The target was a bacterial plasmid stabilization protein.

Target sequence: MSKPLQVEVSALAAAQILAAEAWWRLNRPKAPNAIREELERASSLLATQPQIGTRARNVSLLGVRRLHLARIRYDVYYRVVAMPKQLEILAFWHTSRGINPPI

Starting binder sequence: MYEEEKSVDELFEELEKYIEENASGKYKKRFLKLAKQLKKAFKKLGIESLSPSLFAVIISEFFIISAIMRGDPKFFLSKEKFQKIFKKLQ

Modelled complex:
Amino acid sequence: MSKPLQVEVSALAAAQILAAEAWWRLNRPKAPNAIREELERASSLLATQPQIGTRARNVSLLGVRRLHLARIRYDVYYRVVAMPKQLEILAFWHTSRGINPPI
Amino acid sequence: MYEEEKSVDELFEELEKYIEENASGKYKKRFLKLAKQLKKAFKKLGIESLSPSLFAVIISEFFIISAIMRGDPKFFLSKEKFQKIFKKLQ
């Protein structure tokens, strides 16, 4: 049984997550916590199985993968780094933005 | 390096002043409405203060998502113009 990676969230991703949470809380009152719920599920899954996302070839950083969260229509951009070994969440990006995250 | 936090009230006052001075027409009305909505959401989330640079990113992201959800990406403005509006909040 593999040990879960520590998860670190970049300042950019944290801001994107907060903006999405604010939007859901104001505009989806029947599901105000959907962003948090999906991120908790996704980060737990990625912490043990970081290979499940697809390679993100649309960004400049190397080693970036992407996981699609269909319920909320967001992609989580992430990578595994060494020293210390951890999962970095790099962007939280709505699939309809029409441009790539600036990572 | 530590960036001094400002109260939410102070941050939104500065944002609204910036919008009044730099946006025009229907976009000014829209931006002011979005700013008031976000301030309301901050209150509901219990956010009382934060750094100006983090605030600027959150504002940008919230405005972008609001435009996407309305199905009107033109409302977002060009990337350069949007960044210009919020550059001074850093």

All structures and binding effects described here were computed, and none was measured.

## Leu45 to Tyr and Phe62 to Tyr

Predicted binding for the variant combining Leu45 to Tyr and Phe62 to Tyr was far weaker than for its parent, the starting minibinder. Binder Leu45, in helix 2, had rested against target Ala22 and Arg25, and Phe62, in helix 3, against target Ala22, Trp23 and Leu26. The variant could not be placed reliably on the target. This largely nonpolar patch may have had little room for extra bulk or hydroxyl groups, but neither replacement was tested alone.

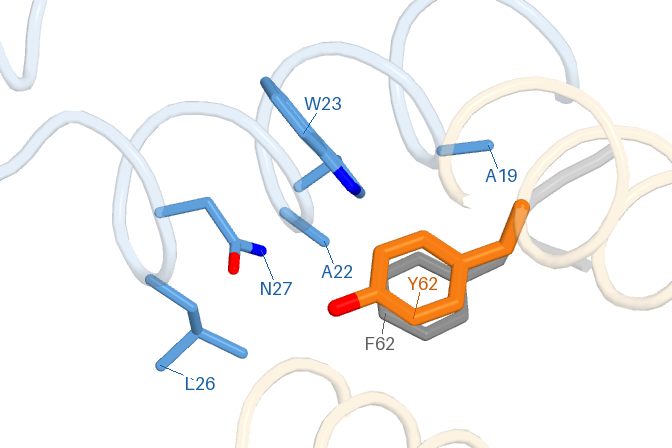
Phe62 to Tyr near target Ala22, Trp23 and Leu26, with the old side chain gray, the new one orange and target residues blue. Throughout, dashed lines are the polar contacts of just the one model drawn; the discussion ignores those that don't recur across predictions.

## Met1 to Asn and Met69 to Glu

With Met1 to Asn and Met69 to Glu, predicted binding improved, and this variant became the parent. Binder Met69, in helix 3, had touched target Trp23 and Trp24. Glu69 kept the Trp23 contact and added a salt bridge to target Arg73 and a hydrogen bond to target His94. Binder position 1 made no lasting contact in either form, so the new polar pairings were the likelier cause, though the replacements were not separated.

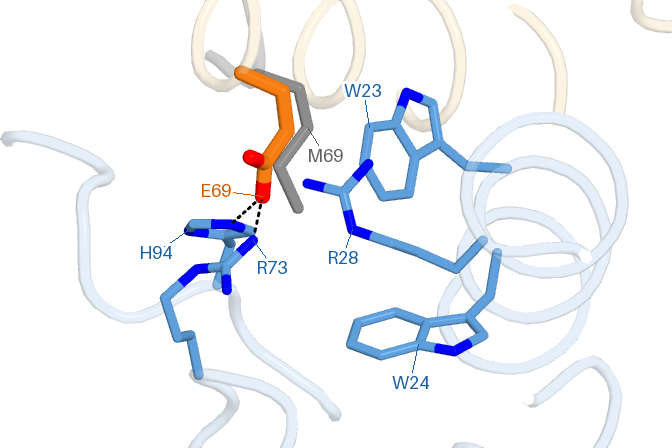
Met69 to Glu beside target Trp23, Trp24, Arg73 and His94.

## Glu61 to Gly

Introduced into the parent, Glu61 to Gly produced a large loss in predicted binding. Binder Glu61 had lain against target Gln16 and formed a salt bridge with target Arg97. The variant had no dependable bound position. Glycine removed the side chain behind those contacts and may also have loosened helix 3.

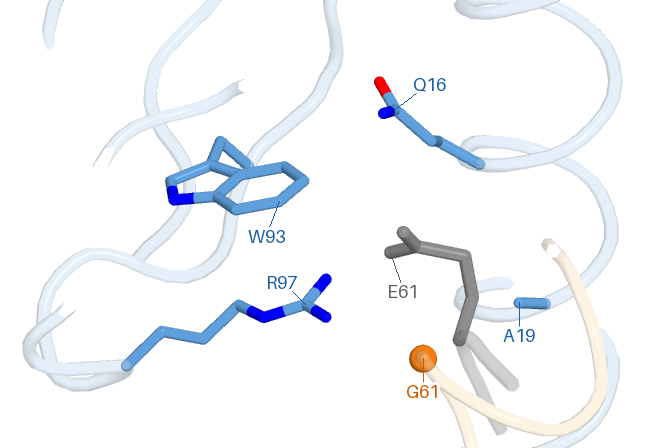
Glu61 to Gly with target Gln16, Trp93 and Arg97.

## Ala41 to Thr

Modelled binding for the Ala41 to Thr variant seemed level with the parent, which was retained. Binder Ala41, in helix 2, had touched target Ala22 and Leu26, whereas threonine touched only Ala22. Binder Lys40, Lys44 and Ile68 also lost their respective contacts with target Leu26, Arg25 and Ser96, suggesting that these particular contacts contributed little.

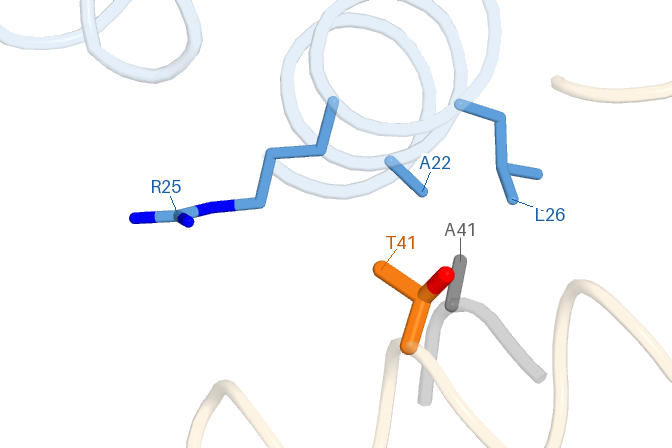
Ala41 to Thr beside target Ala22, Arg25 and Leu26.

## Ile64 to Pro

With Ile64 to Pro, predicted binding weakened sharply. Binder Ile64 had leaned on target Arg97, and no convincing complex emerged after the replacement. Proline lacks the backbone hydrogen needed for helical hydrogen bonding, so it probably distorted helix 3, which carried most of the interface.

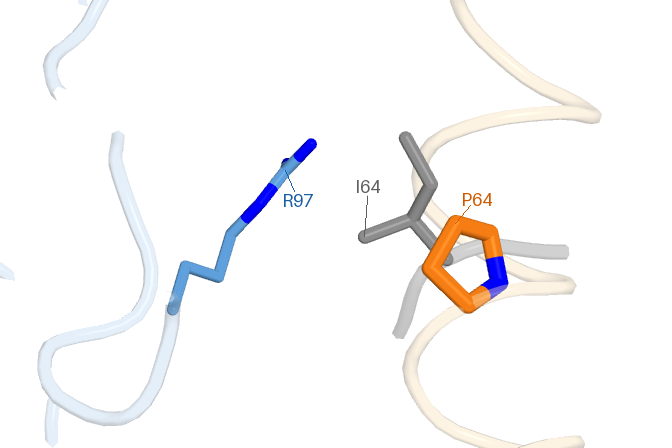
Ile64 to Pro next to target Arg97.

## Gln37 to Leu and Ile58 to Met

Made together in the parent, Gln37 to Leu and Ile58 to Met caused a large drop in computed binding. Binder Gln37, in helix 2, had only grazed target Leu26, while Ile58, in helix 3, had fitted against target Ala15, Leu18 and Ala19. The variant's placement was uncertain. The longer methionine may have fitted poorly so close to the target helix, although Leu37 could also have contributed.

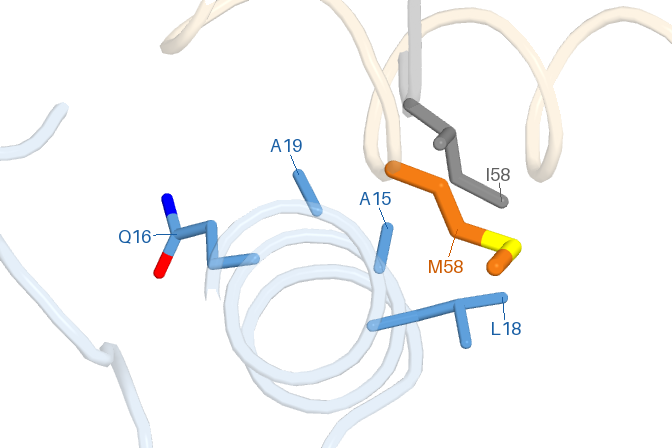
Ile58 to Met near target Ala15, Leu18 and Ala19, with the variant overlaid on the parent's pose.

## Ile65 to Met

Predicted binding for the Ile65 to Met variant was much weaker than for the parent. Binder Ile65, in helix 3, had sat against target Ala19 and Trp23, and the variant found no well-defined position. Both side chains are nonpolar, so the site appeared to depend on isoleucine's compact, branched shape.

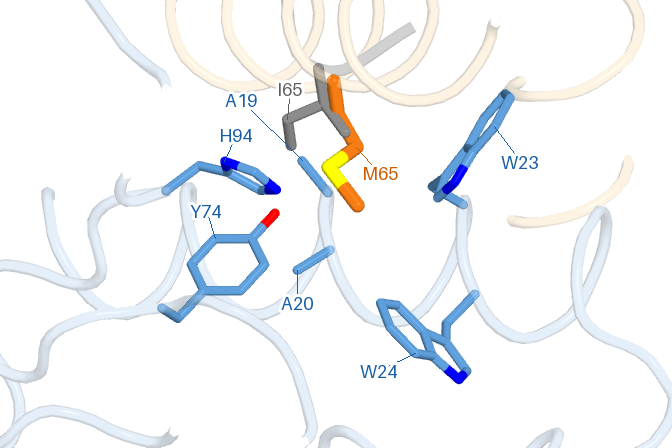
Ile65 to Met among target Ala19, Trp23, Tyr74 and His94.

## Ile68 to Asn

With Ile68 to Asn, modelled binding fell steeply. Binder Ile68, in helix 3, had covered target loop residues Ser96 and Arg97. The new complex was too uncertain to interpret, but a small polar amide was probably a poor substitute for hydrocarbon packed against the carbon portions of those residues.

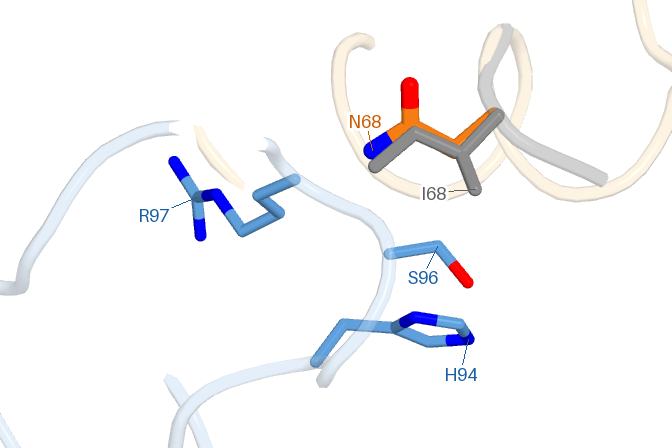
Ile68 to Asn near target His94, Ser96 and Arg97.

## Ile58 to Phe and Glu69 to Asn

Introduced into the parent, Ile58 to Phe and Glu69 to Asn produced a large predicted loss in binding, with no reliable bound arrangement. Phenylalanine may have crowded target Ala15, Leu18 and Ala19, where isoleucine had fitted. Neutral asparagine could not have kept the salt bridge to target Arg73. Either replacement, or both, could have been responsible.

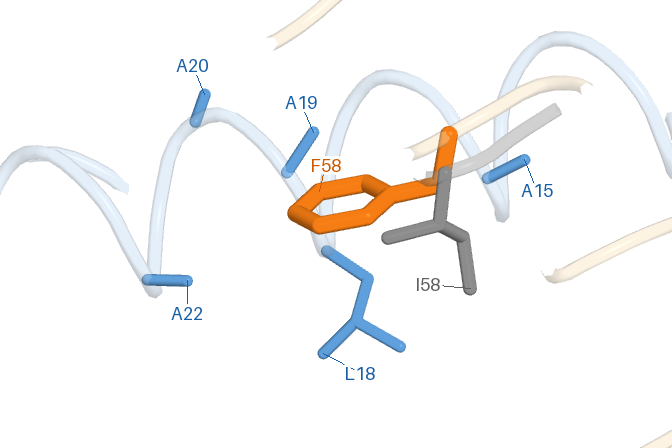
Ile58 to Phe near target Ala15, Leu18 and Ala19, with the variant superimposed on the parent's pose.

## Leu38 to Phe

Computed binding for the Leu38 to Phe variant was far below that of the parent. Binder Leu38, in helix 2, had lightly brushed target Ala22 and Leu26. Phenylalanine settled against Ala22, while binder Lys40 lost target Leu26. These small changes did not explain so large a loss, though the ring may have disturbed the binder's own packing.

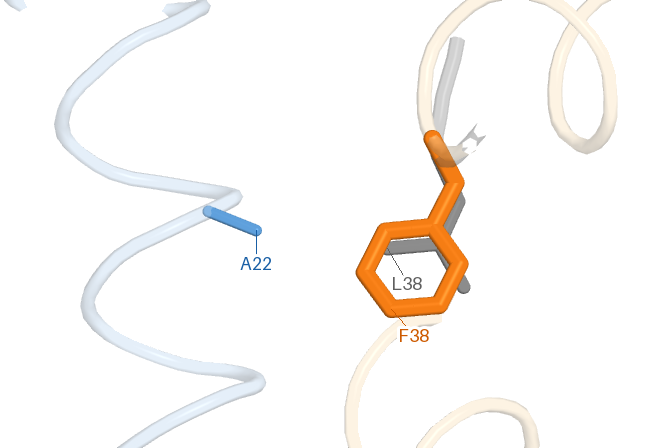
Leu38 to Phe beside target Ala22.

## Ile58 to Leu and Ser66 to Asn

With Ile58 to Leu and Ser66 to Asn, both in helix 3, predicted binding weakened greatly. Binder Ile58 had met target Ala15, Leu18 and Ala19, and Ser66 had just reached target Trp23. The variant gave no trustworthy complex. Leucine matches isoleucine in size but branches farther from the backbone, which may have spoiled the fit, although its effect could not be separated from that of Asn66.

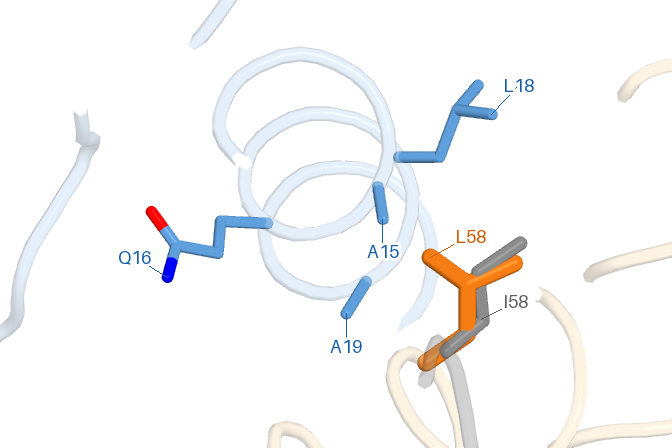
Ile58 to Leu with target Ala15, Gln16, Leu18 and Ala19.

## Ile64 to Asp

Placed in the parent, Ile64 to Asp produced a loss in predicted binding. Aspartate stayed against target Arg97, as isoleucine had, and added a salt bridge to it, while binder Lys44 lost target Arg25. The charge pair apparently did not repay the loss of nonpolar surface, or perhaps aspartate's poor fit to a helix.

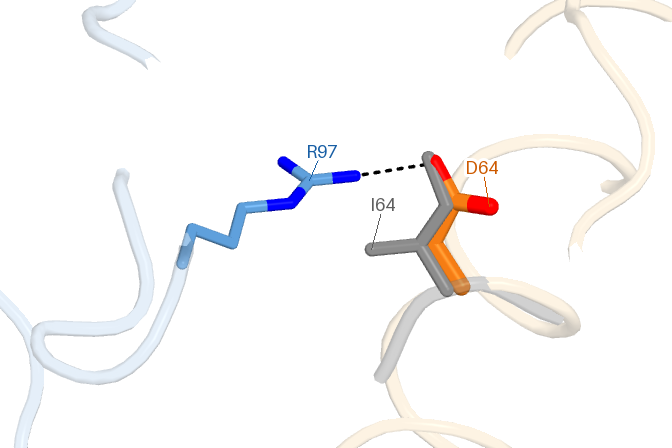
Ile64 to Asp next to target Arg97.

## Leu54 to Ala and Glu61 to Phe

The variant with Leu54 to Ala and Glu61 to Phe was predicted to bind far more weakly than the parent. In binder helix 3, Leu54 had touched target Ala15, and Glu61 had engaged target Gln16 and Arg97. No clear binding position remained. Alanine shortened the reach toward Ala15 and phenylalanine removed the charge that paired with Arg97, so both were plausible causes.

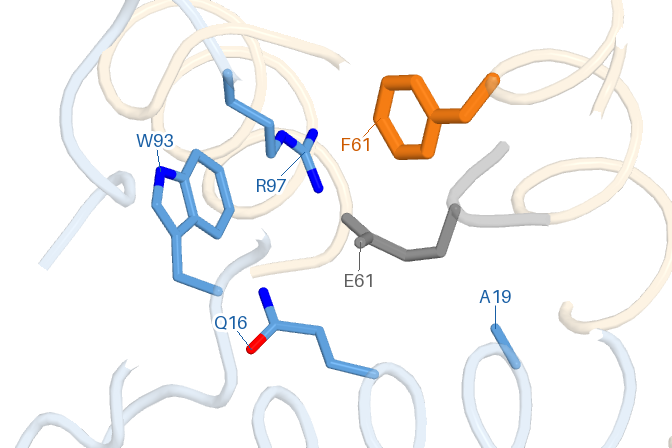
Glu61 to Phe near target Gln16, Trp93 and Arg97, with the variant overlaid on the parent's pose.

## Ile64 to Arg

With Ile64 to Arg, computed binding dropped sharply. Where isoleucine had packed against target Arg97, the binder now placed a positive charge close to another. Binder Lys40 and Lys44 also lost target Leu26 and Arg25, respectively. Repulsion probably explained why arginine fared worse here than aspartate.

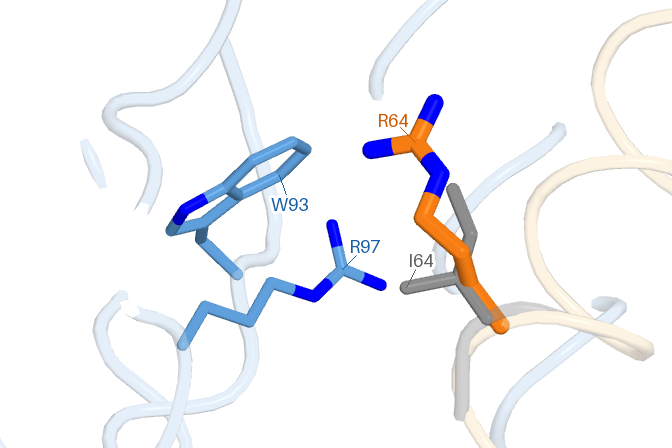
Ile64 to Arg beside target Trp93 and Arg97.

## Ile58 to Val

Introduced into the parent, Ile58 to Val produced a gain in predicted binding, and this variant became the parent, retaining Asn1 and Glu69. Valine kept the contacts with target Ala15, Leu18 and Ala19, and binder Phe42 now reached target Leu18. Valine shares isoleucine's branch next to the backbone but is one carbon smaller, which may have let the binder sit more snugly on the target helix.

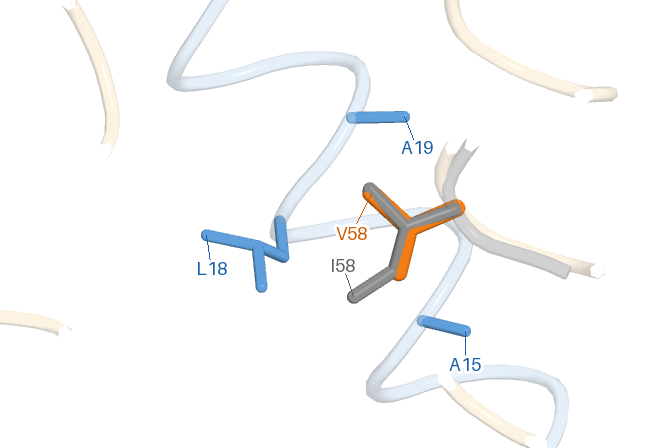
Ile58 to Val with target Ala15, Leu18 and Ala19.

## Ile65 to Met in a different background

Predicted binding for the Ile65 to Met variant was far weaker than for the Val58 parent. Methionine kept target Trp23 but exchanged target Ala19 for His94, and binder Glu69 lost its hydrogen bond to that histidine. Elsewhere, binder Ile68 lost target Arg97, binder Leu54 moved from target Ala15 to Ala11, and binder Glu61 gained target Ala19. The longer side chain seemed to unsettle contacts along helix 3.

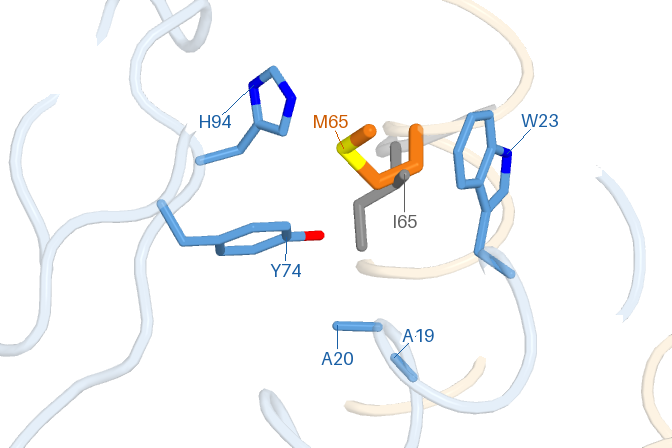
Ile65 to Met near target Ala19, Trp23, Tyr74 and His94.

## Leu54 to Ala

With Leu54 to Ala alone, modelled binding weakened greatly. Leucine had rested on target Ala15, whereas alanine made no consistent contact and the binder shifted on the target. Leu54 therefore appeared to anchor this end of helix 3.

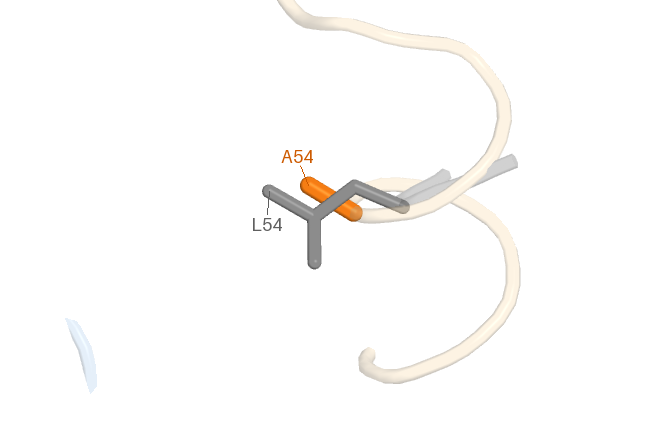
Leu54 to Ala, with the parent overlaid on the variant's pose and no target residue near enough to draw.

## Ile65 to Met and Ser66 to Asn

Added to the parent, Ile65 to Met and Ser66 to Asn produced a large loss in predicted binding. Binder Met65 left target Ala19 and lay against target Trp23, Tyr74 and His94, while Asn66 only skimmed Trp23, as serine had. Binder Ile68 lost target Ser96, and the hydrogen bond from binder Glu69 to target His94 disappeared again. Methionine had been very costly alone, so it was probably enough to explain this result.

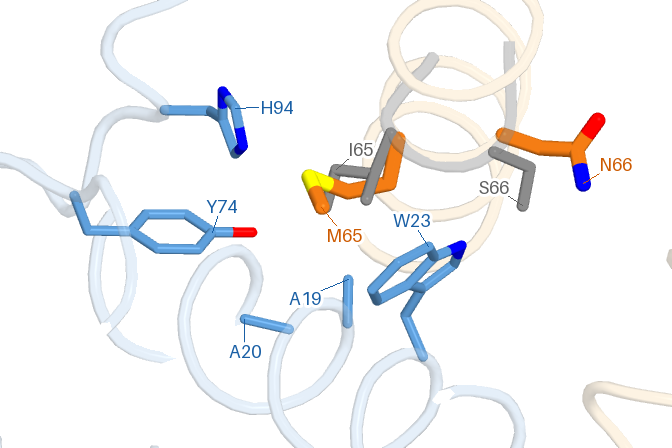
Ile65 to Met and Ser66 to Asn near target Ala19, Trp23, Tyr74 and His94.

## The final design and what the predictions favored

The best design carried Met1 to Asn, Ile58 to Val and Met69 to Glu. It had a confidently modelled interface and was predicted to bind far better than the starting binder.

Final binder sequence: NYEEEKSVDELFEELEKYIEENASGKYKKRFLKLAKQLKKAFKKLGIESLSPSLFAVVISEFFIISAIERGDPKFFLSKEKFQKIFKKLQ

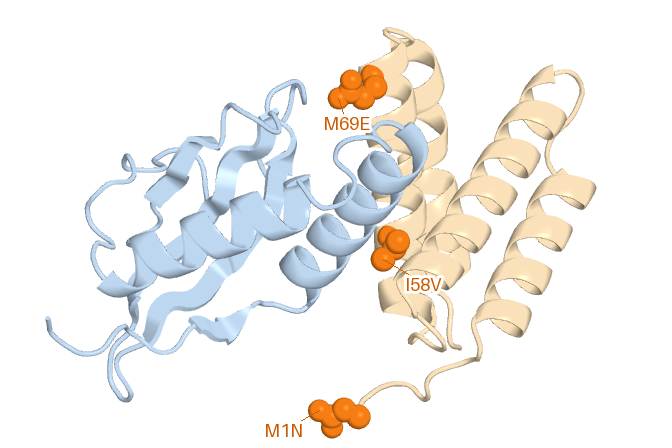
The final complex, with the target pale blue, the binder pale orange and the side chains changed from the start as orange spheres.

The predictions favored a closely fitted nonpolar face against the target helix from Ala15 to Leu26. On binder helix 3, this meant leucine's reach at position 54, small branched valine at 58 and isoleucine at 65. Binder Phe62 completed that face, with Ala41, Phe42 and Leu45 from helix 2 and Ile47 from the loop, and position 41 tolerated threonine.

Beside this face, the predictions favored binder Glu61 paired with target Arg97, and binder Glu69 paired with target Arg73 and His94. Binder positions 64 and 68 did best as isoleucines lying against the target's Arg97 loop, even where a salt bridge was available at 64.

The replacements to avoid were proline or glycine within helix 3, methionine at 65, alanine at 54, phenylalanine at 38, asparagine at 68 and a charge at 64, especially a positive one. Larger or differently branched residues at 58 and tyrosines at 45 and 62 also looked unfavorable, though they were tested only in combinations.